The target is a calcium-binding protein from Oscillatoriales, possibly a single domain of it.

Target sequence: MYGGAGNDTIFGGDGDDVLFGDEGNDSLIGGPGRDRFVIFANGGTDTITDFVSGEDLIVLGGGLRFEQLSITQNVSSAVITLDTEELVIWEGVQAAALTEDDFITFAI

Starting minibinder: DHIMEMIRLGMLFNRRLRRNGFSRINMKLKFEPDGRIMLAVKVRSKRGKIVRFTGRVREEASESEKRRLFRRALRSLLRQAQ

Structure prediction before any mutation:
């Protein structure tokens, strides 16, 4: 599992960044700025460690819609699930604090 | 809005990469203080080779210029993957 899935860490750094962690269980670190994290179905589970509501956004790609997602709390993290597939783990985020305003949807 | 435009083009590019057999697609768009947008791409080819592209375009550039950046990226990645 570990050696087969890929475990890339993608740093945005300073400034406004758009991060695409398509396959594998990636760690996405936006850094300072207004960052966008692009999520696709079938891409494994991404962990976002520094998401800031009101500054950062989740971009739903591949035709994913907000209404298809379940958002739950697992200890100190919010977990976003499509059916049984965990798409995103948001460390240090309260699931109850997430609203549709934290997401952008694209038909593609 | 330049960010939304680049996200849309990035999503279309991701799709083209998949259609060309690339996997493990990692892509970053960075809006730099000097008014340029950097595209950085790392992918795995069908044969398992890791290939990369970095390029820039002005934030204020036309959509066609921005699309040209992604076309250059695809050509470069395909050339490297051979």
């Amino acid at each position: 599992m570990y050696g087969g899935a890929g475990n890339d860490t993608i740093f945005g750094g300073d400034g406004d960044d758009v991060l695409f962690g398509d396959e594998g269980n990636d760690s996405l670190i936006g850094g300072p700025g207004r960052d966008r994290f692009v999520i696709f179905a079938n891409g494994g589970t991404d962990t976002i460690t520094d998401f800031v509501s009101g500054e950062d956004l989740i971009v739903l790609g591949g035709g994913l819609r907000f209404e298809q997602l379940s958002i739950t709390q697992n200890v100190s993290s919010a977990v976003i699930t499509l059916d049984t597939e965990e798409l995103v783990i948001w460390e240090g985020v309260q699931a109850a604090a997430l609203t549709e305003d934290d997401f952008i949807t694209f038909a593609i | 809005d330049h960010i939304m435009e680049m996200i849309r083009l990035g999503m279309l590019f991701n799709r083209r990469l998949r259609r060309n057999g690339f996997s493990r697609i990692n892509m970053k768009l960075k809006f730099e203080p000097d008014g340029r947008i950097m595209l950085a791409v790392k992918v795995r080819s069908k044969r398992g080779k890791i290939v990369r592209f970095t390029g820039r375009v002005r934030e204020e550039a036309s959509e066609s210029e921005k699309r040209r950046l992604f076309r250059r990226a695809l050509r470069s990645l395909l050339r490297q993957a051979q």

All structures and binding effects here are computed predictions, not experimental measurements.

## Design 1

The binder receives I7L+N14T+K28E+F31A. In its first helix, I7 rests against target V18, R36, V59 and F106, while N14 grazes target D22 and F40. In its first strand, K28 touches target L19 and hydrogen-bonds to the target F11 backbone, and F31 pairs with the target D16 backbone.

The set is predicted to be strongly deleterious, and the starting design remains the parent. No reliable complex emerges, so the cause is uncertain, though E28 may be repelled by the acidic target.

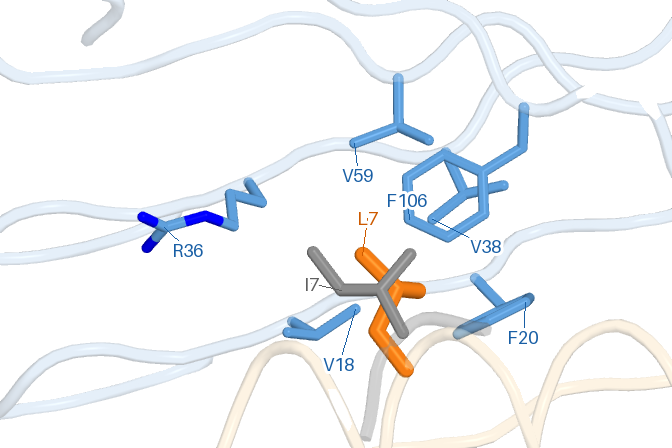
I7L near target V18, R36, V59 and F106, with the old side chain gray, the new one orange and target residues blue. Only one of the repeated predictions is pictured each time, with dashes for its possible hydrogen bonds; the text goes by what most predictions agree on, which may be fewer bonds.

## Design 2

S23R+L29Q changes a loop serine that brushes target E23 and a strand leucine that pairs with the target V18 backbone and touches target V18 and F20.

Predicted affinity is higher, making this the parent. R23 forms a salt bridge with target E23, a plausible source of the gain. Q29 keeps its contacts with target V18 but loses F20.

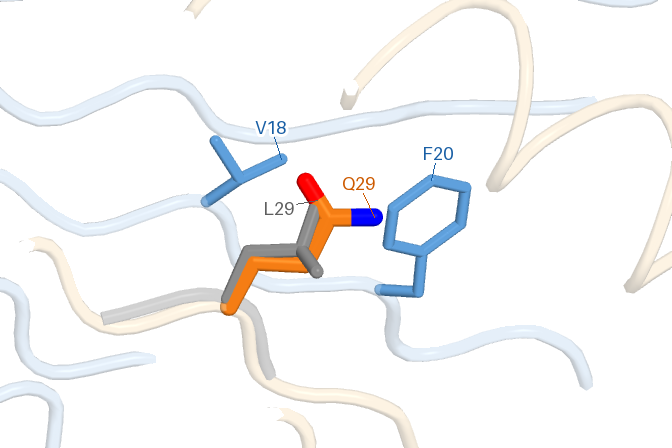
L29Q beside target V18 and F20.

## Design 3

I25F+N26S+Q29Y spans the loop and first strand. Binder I25 and Q29 pair with the backbone at target D22 and V18, respectively, while N26 hydrogen-bonds to target D8 and touches I10.

The changes are predicted to diminish binding sharply and are dropped. F25 and Y29 gain contact with target D22 and F20, but S26 loses the D8 bond, and binder L12 leaves target I108. The bulky rings may shift the binder's seating.

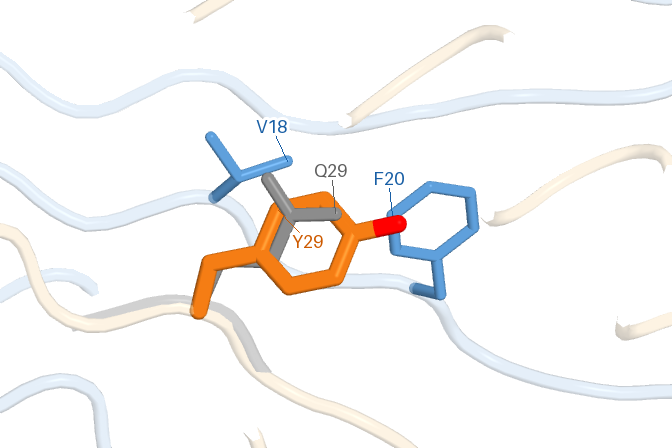
Q29Y beside target V18 and F20.

## Design 4

Next comes I7V+R24L+N26F+M27R. Binder I7 sits on the target patch around V59, and R24 forms salt bridges with target D8 and D26. Binder N26 also bonds to D8, while M27 lies along target F20.

Predicted affinity is much lower, so the parent stays. The complex cannot be modelled with confidence. Removing polar partners for the aspartates and placing a charge against F20 could both contribute.

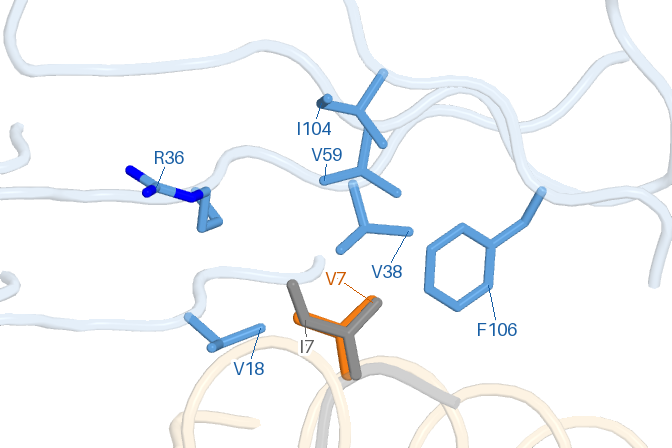
I7V among target V18, R36, V59 and F106.

## Design 5

In M11I+R18H+V51F, the helix residue M11 contacts target F40, V59, G61, F106 and I108, and R18 forms salt bridges with target D22 and E23. Binder V51, in the third strand, has no lasting target contact.

This combination is predicted to be beneficial and becomes the parent. I11 retains target F40, F106 and I108, H18 hydrogen-bonds to target D22, and F51 stays off the interface. Binder R15 now bonds to the target I108 backbone and Q29 reaches target F20, perhaps because the helix settles differently.

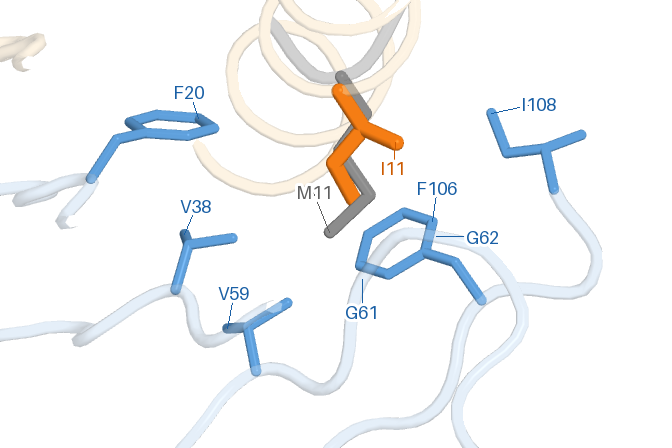
M11I near target V59, F106 and I108.

## Design 6

I11V+F31K alters the isoleucine against target F40, F106 and I108 and the phenylalanine that touches and pairs with target D16.

The pair is predicted to diminish binding and is discarded. V11 loses target F106, and K31 only skims D16, without backbone pairing. A loosened strand end probably outweighs any charge attraction.

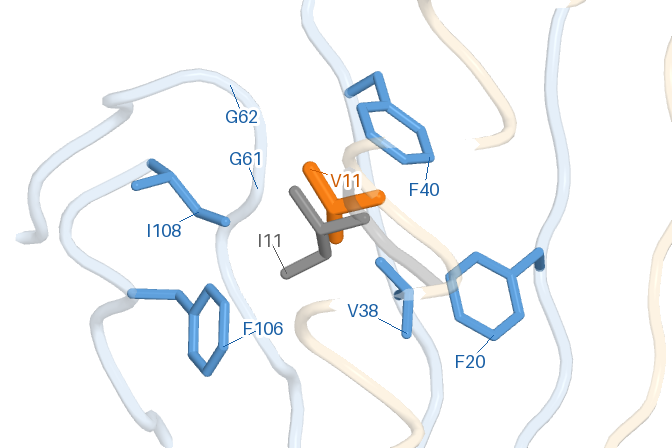
I11V near target F40, F106 and I108.

## Design 7

M4R+I7L changes the start of the first helix, where M4 covers target I104 and F106, and I7 meets target V18, R36, V59 and F106.

Predicted affinity falls, and the parent is kept. R4 loses target I104, L7 loses target R36, and binder Q29 slips off target F20. This largely nonpolar patch seems to prefer the original shapes.

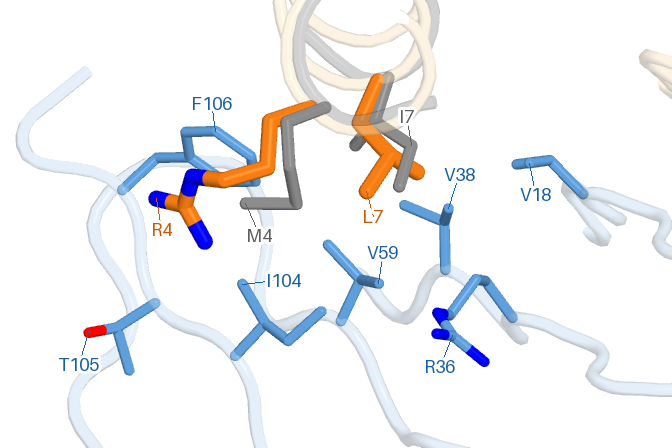
I7L and M4R near target V18, R36, I104 and F106.

## Design 8

N14I+K30D replaces an asparagine against target F40 and a lysine that forms a salt bridge with target D17 and hydrogen-bonds to the target backbone at G12 and D14.

The changes are predicted to boost binding and are carried forward. I14 touches both target F20 and F40, and binder K28 gains target G12. D30 gives up the lysine's bonds and sits near the like-charged D17, so nonpolar packing at position 14 is the easier explanation.

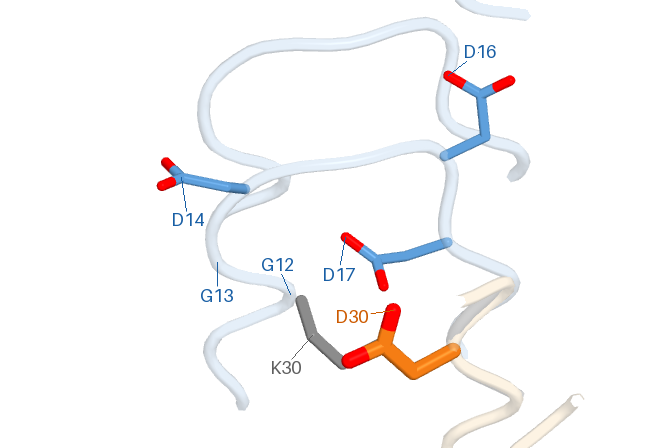
K30D near target G12, D14 and D17.

## Design 9

With I14V+R24F, the residues changed are I14, against target F20 and F40, and the loop's R24, which hydrogen-bonds to the target G6 backbone.

A large drop in predicted affinity leaves the parent in place. V14 no longer reaches F20. F24 trades G6 for target F20 and D22, and binder I25 loses its packing against D22. The ring apparently cannot replace arginine's polar anchoring.

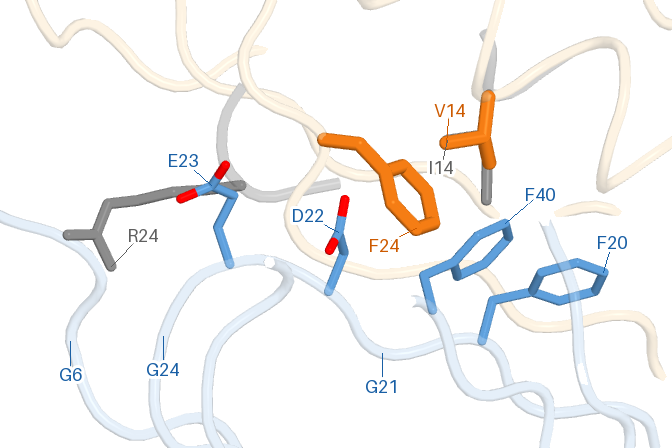
R24F and I14V near target G6, F20, D22 and F40.

## Design 10

Q29L+D30K restores two starting residues. Binder Q29 currently lies against target V18 and F20, and D30 is close to target D17.

The reversion is predicted to be deleterious and is not kept. L29 makes the same contacts as glutamine, and K30 recovers its salt bridge and backbone bonds. The contacts do not explain the loss.

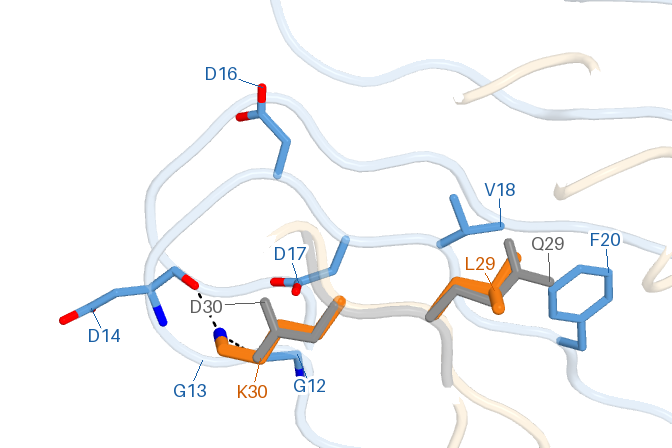
Q29L and D30K near target D17, V18 and F20.

## Design 11

N26S+M27L+K28F changes the first strand. Binder N26 touches target I10, M27 pairs with target F20, and K28 meets target G12 and L19 while bonding to the F11 backbone.

Predicted affinity is lower, so the parent stands. L27 preserves the pairing, but S26 makes only glancing contacts. F28 adds target D17 yet cannot donate lysine's hydrogen bond, a possible cost.

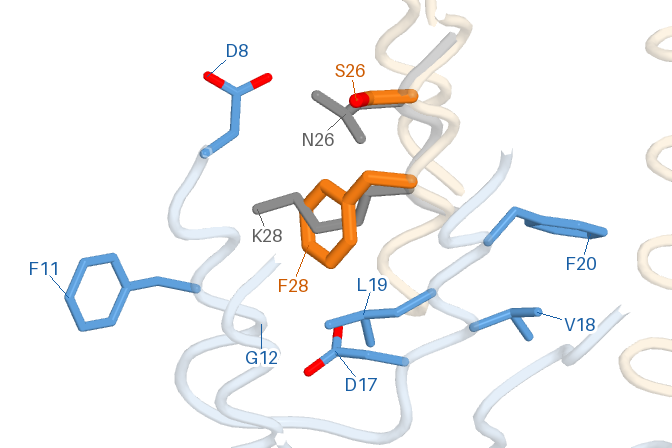
K28F and N26S near target D8, F11, D17 and L19.

## Design 12

The changes are I14L+I25V+F53W+S76N. Binder I14 touches target F20 and F40, and I25 lies along target D22. Binder F53, in the third strand, and S76, in the second helix, have no persistent target contact.

Together they are predicted to boost binding, giving a new parent. L14 keeps F40 and exchanges F20 for D22, V25 stays against D22, and binder N26 gains a bond to the target G21 backbone. W53 and N76 remain off the interface. The loop may fit better, but no single change can be credited.

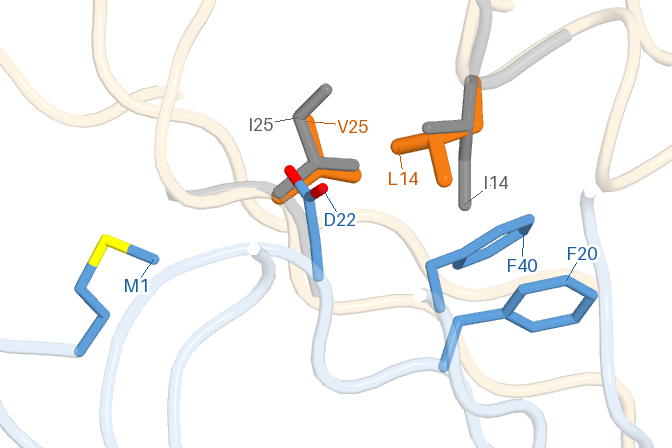
I25V and I14L near target F20, D22 and F40.

## Design 13

R23A+R24M+K42W+R44I replaces basic residues in the loop and second strand. R23 brushes target D22 and E23, R24 bonds to the target A5 backbone, K42 forms a salt bridge with target D8, and R44 has no stable target contact.

The predicted effect is strongly deleterious, and the set is dropped. M24 lies against target G6 and E23, W42 touches target M1, and A23 and I44 make only faint contacts. The A5 bond and D8 salt bridge disappear. Losing positive charge beside this acidic surface is a likely cause.

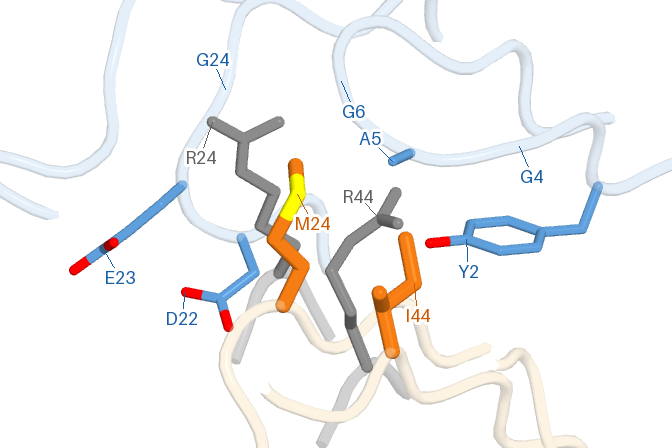
R24M and R44I near target G4, A5, G6 and E23.

## Design 14

In I11V+N26H+F31Y, binder I11 contacts target F40, F106 and I108, N26 touches target D8 and I10 and bonds to the G21 backbone, and F31 pairs with target D16.

These changes are predicted to diminish binding, so the parent is unchanged. V11 and Y31 keep the same partners, while H26 hydrogen-bonds to target D26 instead of G21. The contacts offer no clear reason, though valine may fill its site less well.

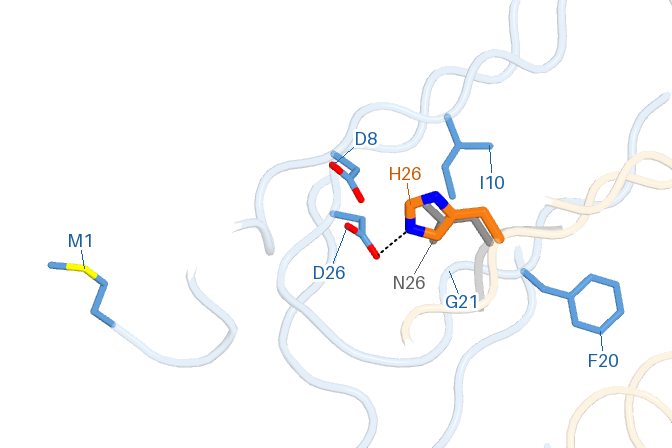
N26H near target D8, I10, G21 and D26.

## Design 15

G10K+R15K changes the first helix, where G10 grazes target F20, and R15 rests against target I108 and bonds to its backbone.

Predicted affinity is far lower, and neither change is retained. No dependable binding mode is found. Lysine may be too large for the space glycine leaves beside F20, although R15K could also contribute.

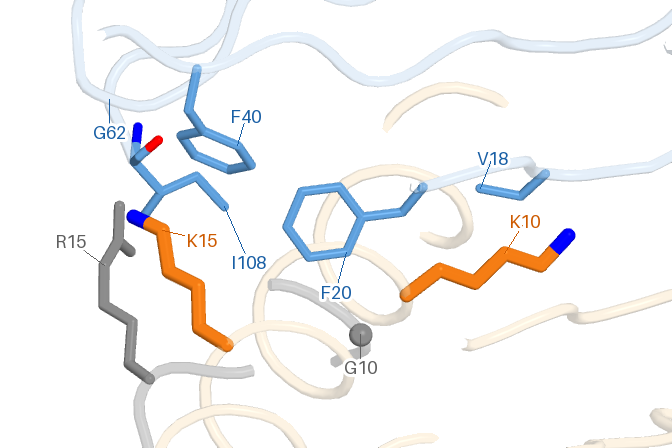
R15K and G10K near target F20, F40 and I108.

## Design 16

R15M+N26G replaces the arginine bonded to the target I108 backbone and the asparagine bonded to the target G21 backbone.

The pair is predicted to be deleterious and is set aside. M15 makes no lasting target contact, G26 merely skims target F20, and binder R8 loses target I108. Neither new side chain can hydrogen-bond as before, which probably loosens both helix and strand.

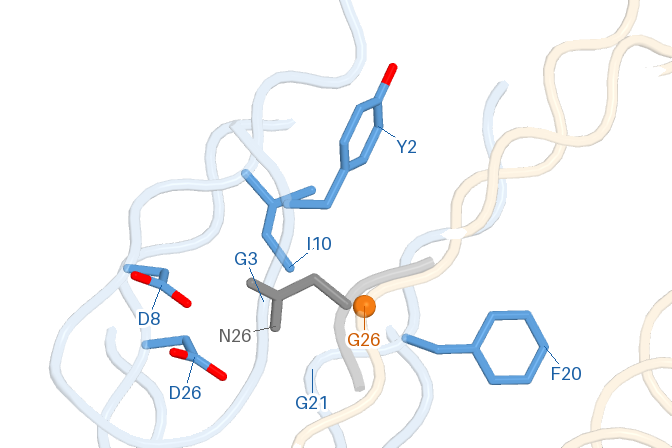
N26G near target D8, I10, F20 and G21.

## What the target asks of a binder

Design 12 is the best overall, with a confidently modelled interface and much higher predicted affinity than the start. It carries M11I+N14L+R18H+S23R+I25V+L29Q+K30D+V51F+F53W+S76N.

Final sequence: DHIMEMIRLGILFLRRLHRNGFRRVNMKQDFEPDGRIMLAVKVRSKRGKIFRWTGRVREEASESEKRRLFRRALRNLLRQAQ

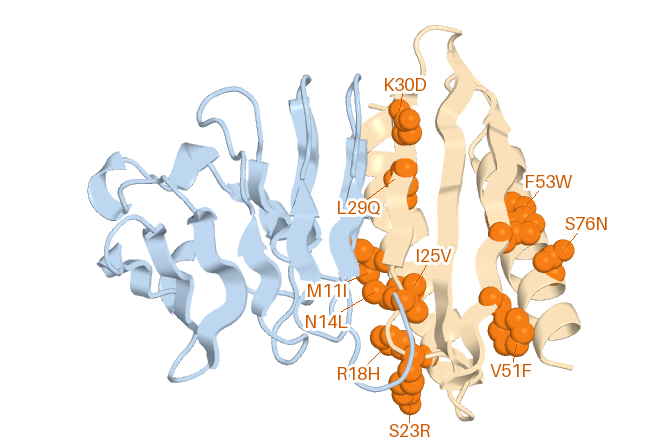
The final complex, with the target pale blue, the binder pale orange and side chains that differ from the start as orange spheres.

Changes were always tested in groups, so preferences at single positions are inferences. The predictions favor a helix presenting nonpolar M4, I7, I11, L12 and L14 to target V18, F40, V59, I104, F106 and I108. Binder R15 and H18 add hydrogen bonds to target I108 and D22, and position 10 probably needs to stay small.

They also favor a strand whose M27, Q29 and F31 pair with the backbone at target F20, V18 and D16. Around it, binder R24, N26 and K28 donate hydrogen bonds to the target backbone, and K42 forms a salt bridge with target D8.

The predictions argue against valine at binder positions 11 or 14, nonpolar replacements for R24, replacing N26, and stripping positive charge from the loop and second strand. A possible salt bridge is not enough to justify a change, since the favored design does without those of the original R18 and K30.